Researcher: The target is the ATP synthase delta subunit from Bartonella, with this sequence: MSNSFSLIPLPLVDQRYAQALFDLAQEEGLVEILEKAVESFLMVLDQDEDLKHFVQSPFFSVKEQVKVMHSVCENIPFADEGAGQILSRFLRVITLNHRLRALSGILHAFQRRVALSRREFSAQIIAARPLNSQQEQQLQSVLESVVGGKVFLNICVDPEILGGLIIRLGSSQIDTSLMAKLSSLKIALKKRSADGY

The starting minibinder is: NNLSLPDFPDGLTAEEAFLASLEYIEENPDMSDEELKDLVTSFKINVIVYNPNVEFELIKEAGDALIRYYKEGDIESAEEILKLLQ

Co-folded model of the target and the binder:
């Protein structure tokens, strides 16, 4: 039986743009709704041959590309205005960054990133002192970036432990990059404690 | 609407992208709310794409600091973010 994280076999840059869209959606709490908006946009792109050619063409100006992408988004009846705004703004930035030809690849990578995020991991955290909300957010962000999925934190306080934190991930394989990121987080948390508040 | 947002050259560090965003704000004191949102979104995307070691919570805080810098003149938040991005 294997426990592996599926990597998306895409150009690294396209994966990073997809990660950016995911992070923007997560910030607004709209990941699932944006997933539906992206699906709607991809359906329009697949069914409209003129739009497909437009997106792939090197012969249109950035101004023309921005106008067309804006118009396409205006004509899609998104279920949520906030998700439509996130997508429209992302498309504008993609266009300004000259990445419009990669758009289909980026949006498919976003869909796979959302599917990956449904993979949930449990992390047991034993802390010498209570964590504030900023420290919890930092810890969660580091763990989620390492495992590539959602992490559920179980935090308890044990003043008798040595050091600042004990961290156990439920089923993940430990590697050097996880240890480095966790060490950096432990140092940051230790320094805030030592400053005497 | 002005399409001339700052071009973030590929490979800027998060600190450099943040500084470029502050300079853009100084040069464009009359941005609309939509232009400000475009700037902040472009900053976040650039840092996520080219600086994968920077945690998203810090990127989010940096974006909020750009907004406060523009709207409220909050230099102190911007200076704190610069220290964290170094």
């Amino acid at each position: 039986m294997s426990n592996s994280f599926s990597l998306i076999p895409l150009p690294l840059v396209d994966q990073r743009y997809a990660q950016a869209l995911f992070d923007l959606a997560q910030e607004e709490g709209l990941v699932e709704i944006l997933e539906k908006a992206v699906e709607s946009f991809l359906m329009v792109l697949d069914q409209d041959e003129d739009l497909k050619h437009f997106v792939q063409s090197p012969f249109f100006s950035v101004k023309e590309q921005v106008k067309v992408m804006h118009s396409v988004c205006e004509n899609i009846p998104f279920a949520d205005e906030g998700a439509g705004q996130i997508l429209s703004r992302f498309l504008r930035v993609i266009t300004l960054n000259h990445r419009l030809r990669a758009l289909s690849g980026i949006l498919h990578a976003f869909q796979r990133r959302v599917a990956l995020s449904r993979r949930e991991f449990s992390a047991q955290i034993i802390a010498a002192r209570p964590l504030n909300s900023q420290q919890e957010q930092q810890l969660q962000s580091v763990l989620e970036s390492v495992v590539g999925g959602k992490v559920f934190l179980n935090i308890c306080v044990d003043p008798e432990i040595l050091g600042g934190l004990i961290i156990r991930l439920g089923s993940s394989q430990i590697d050097t990059s996880l240890m480095a990121k966790l060490s950096s987080l432990k140092i940051a948390l230790k320094k805030r404690s030592a400053d005497g508040y | 609407n002005n399409l001339s947002l700052p071009d973030f050259p590929d490979g800027l560090t998060a600190e450099e992208a943040f500084l470029a965003s502050l300079e853009y704000i100084e040069e464009n004191p009359d941005m609309s709310d939509e232009e400000l949102k475009d700037l902040v979104t472009s900053f976040k995307i650039n840092v996520i794409v080219y600086n994968p070691n920077v945690e998203f919570e810090l990127i989010k805080e940096a974006g909020d600091a750009l907004i406060r810098y523009y709207k409220e003149g909050d230099i102190e938040s911007a200076e704190e973010i610069l220290k964290l991005l170094q």

All structures and effects on binding here are computed predictions, not measurements.

What happens if the binder's leucine 3 goes to alanine?

Modeller: Predicted binding is essentially unchanged. Leu3, in the binder's opening loop, only grazes the target's Arg92, and alanine makes no lasting contact, so there seems little to lose. The starting design stays.

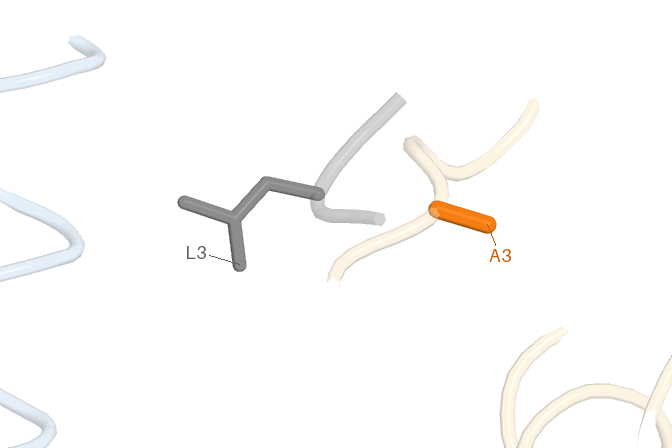
Leucine 3 to alanine, with no target residue near enough to draw; close-ups show old side chains in gray, new ones in orange and target residues in blue. Only one of the repeated predictions is pictured each time, with dashes for its possible hydrogen bonds; the text goes by what most predictions agree on, which may be fewer bonds.

Researcher: What about leucine 3 to glutamine, serine 42 to valine, valine 49 to leucine and glutamate 57 to asparagine together?

Modeller: This mutant is predicted to weaken binding greatly and is dropped. It has no reliable docked position. In the binder's second helix, Ser42 rested on the target's Val93, while Val49 lay against the target's Arg16 and Tyr17, with a backbone hydrogen bond to Arg16. Leu3 and Glu57 made little or no contact. Larger side chains at 42 and 49 may crowd the interface, but neither is tested alone.

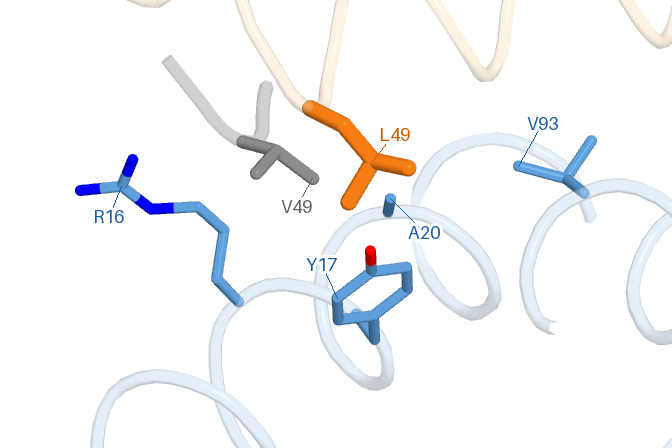
Valine 49 to leucine, with the target's Arg16, Tyr17, Ala20 and Val93.

Researcher: And glutamate 34 to methionine?

Modeller: Binding is predicted to weaken sharply, so glutamate stays. From the second helix, it forms a salt bridge with the target's Arg89. Uncharged methionine only brushes the target's Gln85 and Arg89, which suggests the charge pairing matters.

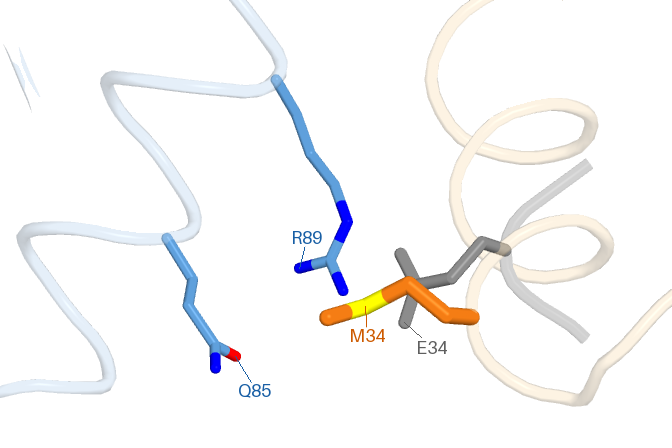
Glutamate 34 to methionine, with the target's Gln85 and Arg89.

Researcher: Suppose we combine leucine 3 to glutamate, aspartate 38 to asparagine, lysine 44 to proline and valine 49 to threonine.

Modeller: That is predicted to weaken binding severely, leaving no dependable pose, and is not kept. The binder's Asp38 paired with the target's Arg89 and Arg92, and its Lys44 lay on the target's Leu24 and paired with Glu27. Both charges disappear, proline can disrupt the helix, and threonine makes position 49 more polar. Any of these could contribute.

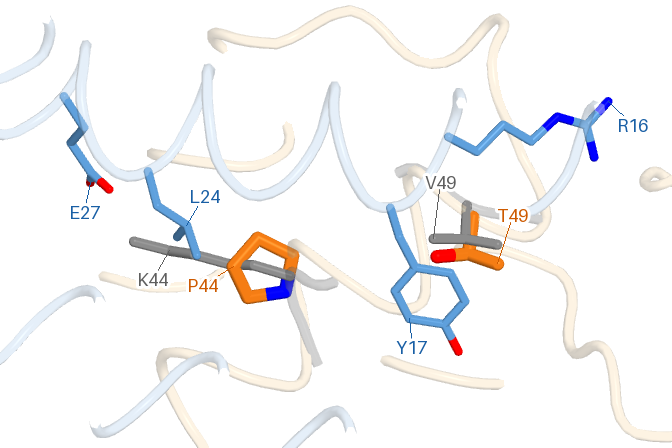
Valine 49 to threonine and lysine 44 to proline, overlaid on the earlier pose with the target's Arg16, Tyr17, Leu24 and Glu27.

Researcher: How does isoleucine 45 to valine fare?

Modeller: It is predicted to strengthen binding and becomes the best design so far. Ile45, in the second helix, sits in a hydrophobic patch formed by the target's Tyr17, Ala20, Leu24, Phe90 and Val93. Valine, one carbon smaller, keeps all of these except Leu24. It may let the helix settle more comfortably, though the contacts alone don't explain the gain.

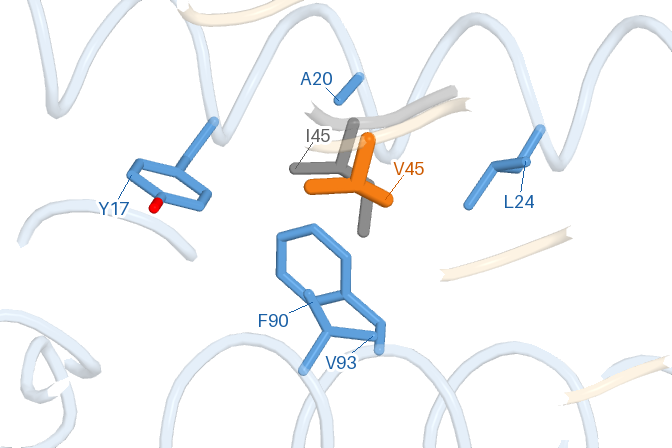
Isoleucine 45 to valine, with the target's Tyr17, Ala20, Leu24, Phe90 and Val93.

Researcher: On that Val45 design, what does lysine 37 to serine do?

Modeller: The prediction is much weaker binding, so Lys37 remains. This second-helix lysine leans on the target's Arg89 even though both are positive. Serine removes the repulsion, yet the mutant finds no convincing pose. It is probably too short to replace the packing.

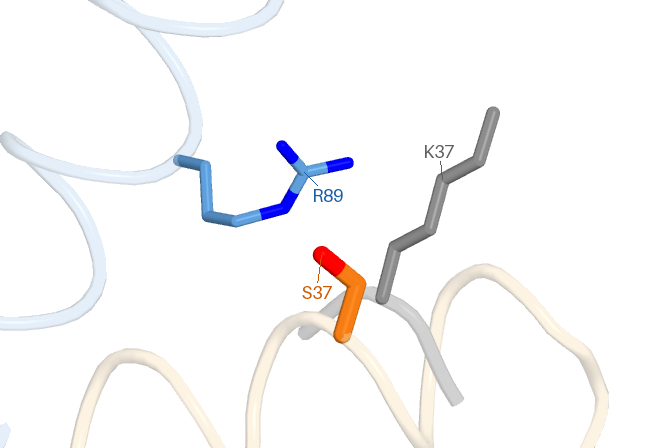
Lysine 37 to serine, with the target's Arg89.

Researcher: What about serine 42 to alanine?

Modeller: It makes no real difference to predicted binding and is not adopted. In this design, either residue just skims the target's Val93, so the serine hydroxyl appears dispensable.

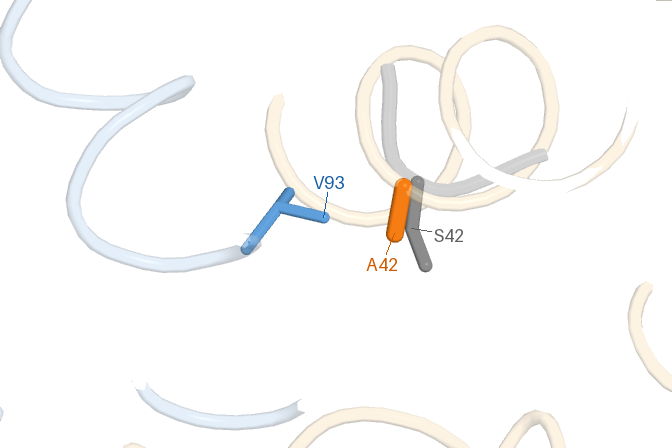
Serine 42 to alanine, with the target's Val93.

Researcher: And aspartate 38 to phenylalanine?

Modeller: This replacement is predicted to weaken binding, and aspartate stays. The ring lies against the target's Arg92, Val93 and Leu96, but the salt bridges to Arg89 and Arg92 are gone. The binder's Leu5 also loses its contact with the target's Leu96. The new packing apparently fails to repay those losses.

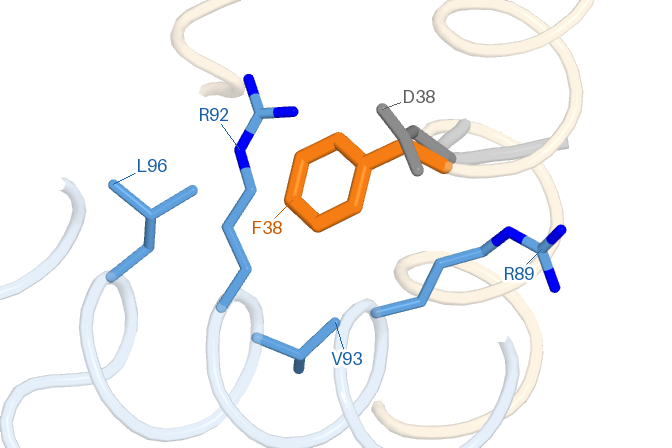
Aspartate 38 to phenylalanine, with the target's Arg89, Arg92, Val93 and Leu96.

Researcher: Take glutamate 34 to leucine, lysine 44 to tyrosine, tyrosine 50 to phenylalanine and lysine 60 to arginine.

Modeller: Together they are predicted to weaken binding drastically and are discarded. No trustworthy pose emerges. The binder gives up the charges that paired with the target's Arg89 and Glu27, a plausible but unisolated cause. The other replacements are milder: Tyr50 hardly touched the target's Val13 and Tyr17, and position 60, beside the target's Glu27, stays positive.

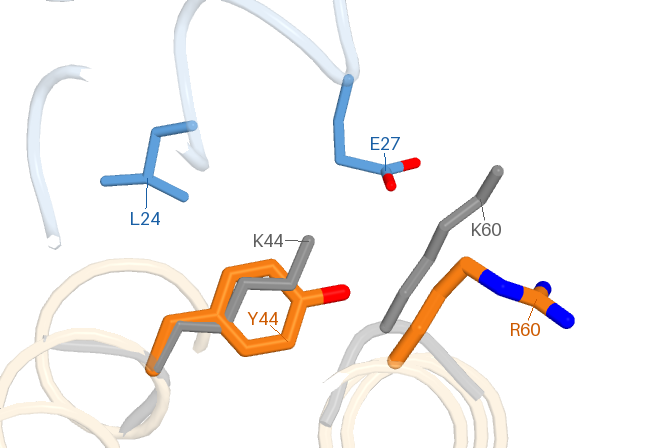
Lysine 44 to tyrosine and lysine 60 to arginine, with the target's Leu24 and Glu27.

Researcher: What if valine 45 goes to lysine?

Modeller: Predicted binding falls steeply, so valine is retained. The mutant cannot be placed with confidence. Valine nestles among the target's Tyr17, Ala20, Phe90 and Val93, where burying a long, charged side chain is likely to be costly.

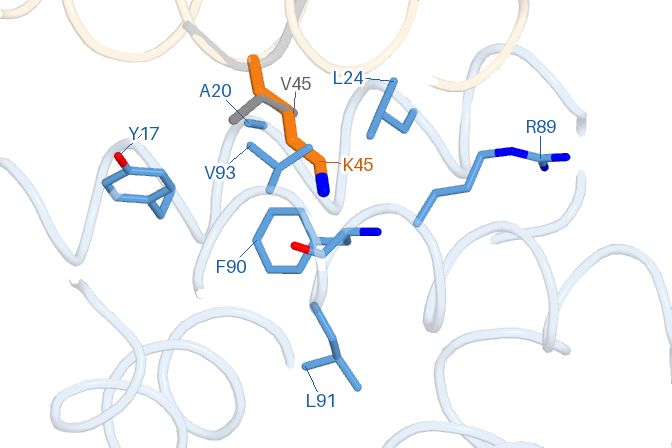
Valine 45 to lysine, overlaid on the earlier pose with target residues including Tyr17, Ala20, Phe90 and Val93.

Researcher: How about aspartate 38 to alanine, lysine 44 to arginine, asparagine 46 to arginine and isoleucine 48 to proline?

Modeller: This set is predicted to weaken binding greatly and is left behind, with no settled pose. The binder's Asp38 paired with the target's Arg89 and Arg92, its Asn46 hydrogen-bonded to the target's Asn97, and its Ile48 covered the target's Ala20. Position 44 keeps its charge, but losing those interactions or putting proline in the helix could each do harm.

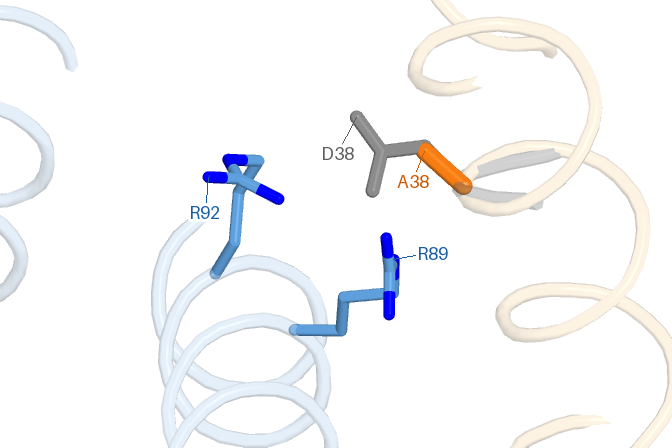
Aspartate 38 to alanine, overlaid on the earlier pose with the target's Arg89 and Arg92.

Researcher: What comes of serine 4 to glycine, lysine 37 to glutamine, serine 42 to alanine and tyrosine 50 to alanine?

Modeller: The combination is predicted to strengthen binding, and it is carried forward as the best design so far. Gln37 still rests on the target's Arg89, without lysine's like charge and with more reach than serine. Gly4 lightly touches the target's Arg92, where Ser4 had no steady contact. Ala42 still skims the target's Val93, and Ala50 gives up tyrosine's faint contacts.

Elsewhere, the binder's Leu3 now lies against the target's Val62 and Leu96, and its Ile48 reaches the target's Gln19. Glycine's flexibility may help the loop settle, but no single replacement can be credited.

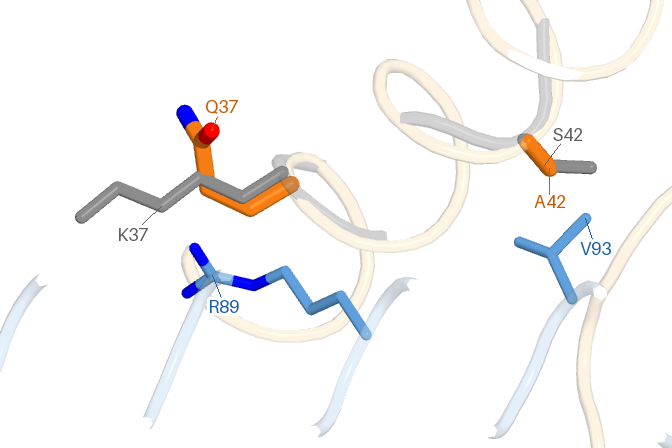
Lysine 37 to glutamine and serine 42 to alanine, with the target's Arg89 and Val93.

Researcher: Building on that, what does threonine 41 to lysine do?

Modeller: It is predicted to weaken binding heavily, so threonine stays. Thr41, in the second helix, sits against the target's Arg89, and the lysine mutant has no credible pose. Extra length and a positive charge beside that arginine are the likely problems.

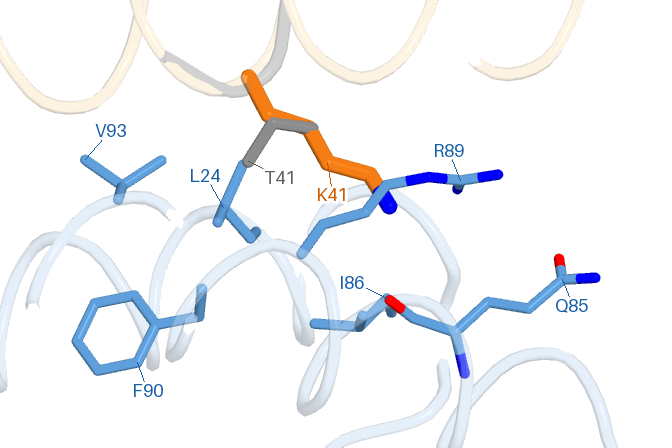
Threonine 41 to lysine, overlaid on the earlier pose with target residues including Ile86, Arg89, Phe90 and Val93.

Researcher: Consider asparagine 1 to tyrosine, lysine 44 to phenylalanine, valine 45 to aspartate and phenylalanine 56 to isoleucine.

Modeller: Far weaker binding is predicted, and none is kept. Docking becomes uncertain. Asn1 had no steady contact, but Lys44 paired with the target's Glu27, and Phe56, in the binder's third helix, lay on the target's Asp23 and Glu27. Aspartate at 45 would put a charge into the hydrophobic patch, as lysine did, making it a reasonable suspect among several.

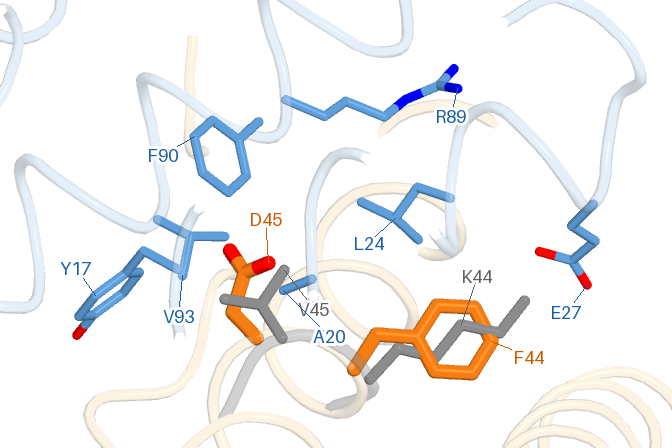
Valine 45 to aspartate and lysine 44 to phenylalanine, overlaid on the earlier pose with target residues including Tyr17, Leu24, Glu27 and Phe90.

Researcher: And asparagine 46 to leucine?

Modeller: The replacement is predicted to weaken binding substantially, so asparagine remains. Leucine touches the target's Val93 and Asn97 but cannot make asparagine's hydrogen bond to Asn97. The binder's Val49 regains its backbone hydrogen bond to the target's Arg16, while its Glu34 loses the salt bridge to the target's Arg89. This suggests the helix shifts when its polar anchor goes.

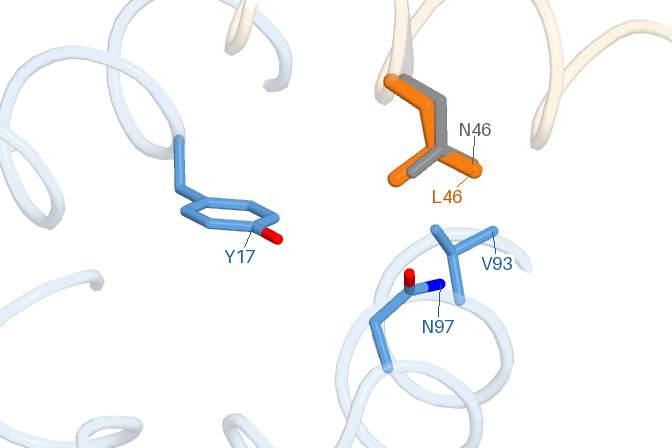
Asparagine 46 to leucine, with the target's Tyr17, Val93 and Asn97.

Researcher: What about glutamate 34 to aspartate, alanine 42 to leucine, isoleucine 48 to valine and lysine 60 to glutamate?

Modeller: Predicted binding drops a long way, and the mutant is set aside without a reliable pose. Aspartate shortens the reach toward the target's Arg89, leucine adds bulk beside its Val93, and valine offers less surface to its Gln19 and Ala20. Glutamate at 60 would face a like charge in the target's Glu27. These effects can't be separated.

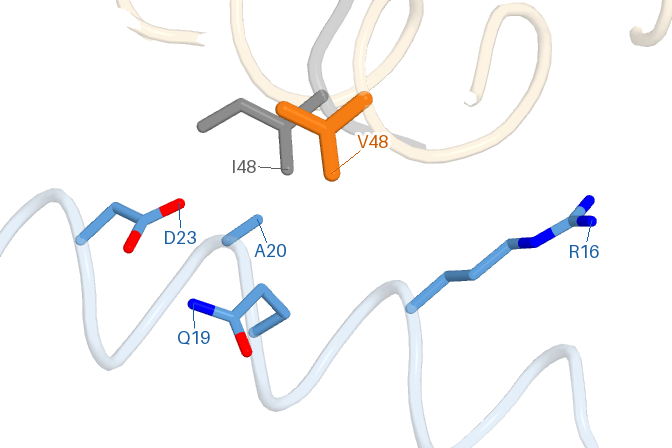
Isoleucine 48 to valine, with the target's Arg16, Gln19, Ala20 and Asp23.

Researcher: And leucine 3 to tryptophan, aspartate 38 to tryptophan, alanine 42 to tyrosine and lysine 44 to isoleucine?

Modeller: These are predicted to weaken binding severely and are not adopted. No clear pose remains. The binder's Leu3 fitted against the target's Val62 and Leu96, with a backbone hydrogen bond to Arg92. Large rings there and at 38 and 42 may crowd the interface, and the charges behind the salt bridges from 38 and 44 are also lost.

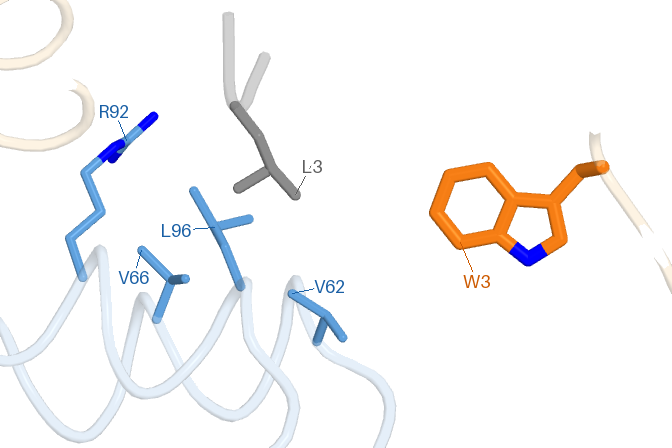
Leucine 3 to tryptophan, overlaid on the earlier pose with the target's Val62, Val66, Arg92 and Leu96.

Researcher: Which design is best overall?

Modeller: The one with Gly4, Gln37, Ala42, Val45 and Ala50. It has a confidently modelled interface and is predicted to bind far more strongly than the start. Its sequence is: NNLGLPDFPDGLTAEEAFLASLEYIEENPDMSDEELQDLVTAFKVNVIVANPNVEFELIKEAGDALIRYYKEGDIESAEEILKLLQ

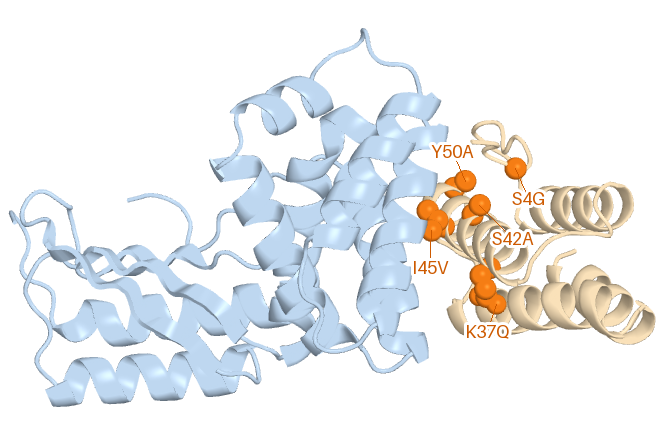
The final complex, with the target pale blue, the binder pale orange and side chains that differ from the start as orange spheres.

Researcher: What does this target want from a binder?

Modeller: The predictions favor a helix with a compact hydrophobic residue at 45, valine over isoleucine, facing the target's Tyr17, Ala20, Phe90 and Val93. Around the target's Arg89 and Arg92, they favor acidic residues at 34 and 38, threonine at 41 and a side chain with reach at 37, where the best design has glutamine. They also favor asparagine at 46 for its hydrogen bond to the target's Asn97.

Other features are supported less directly. The binder's Leu3 and Leu5 cover the target's Leu96, its Ile48 and Val49 lie along the target's Arg16 to Ala20, its Lys44, Phe56 and Lys60 meet the target's Glu27, and position 42 stays small.

The predictions argue against charge at 45, lysine at 41, serine at 37, and trading salt bridges or the Asn46 hydrogen bond for hydrophobic bulk. Prolines in the binding helix also look risky, though they appear only alongside other replacements.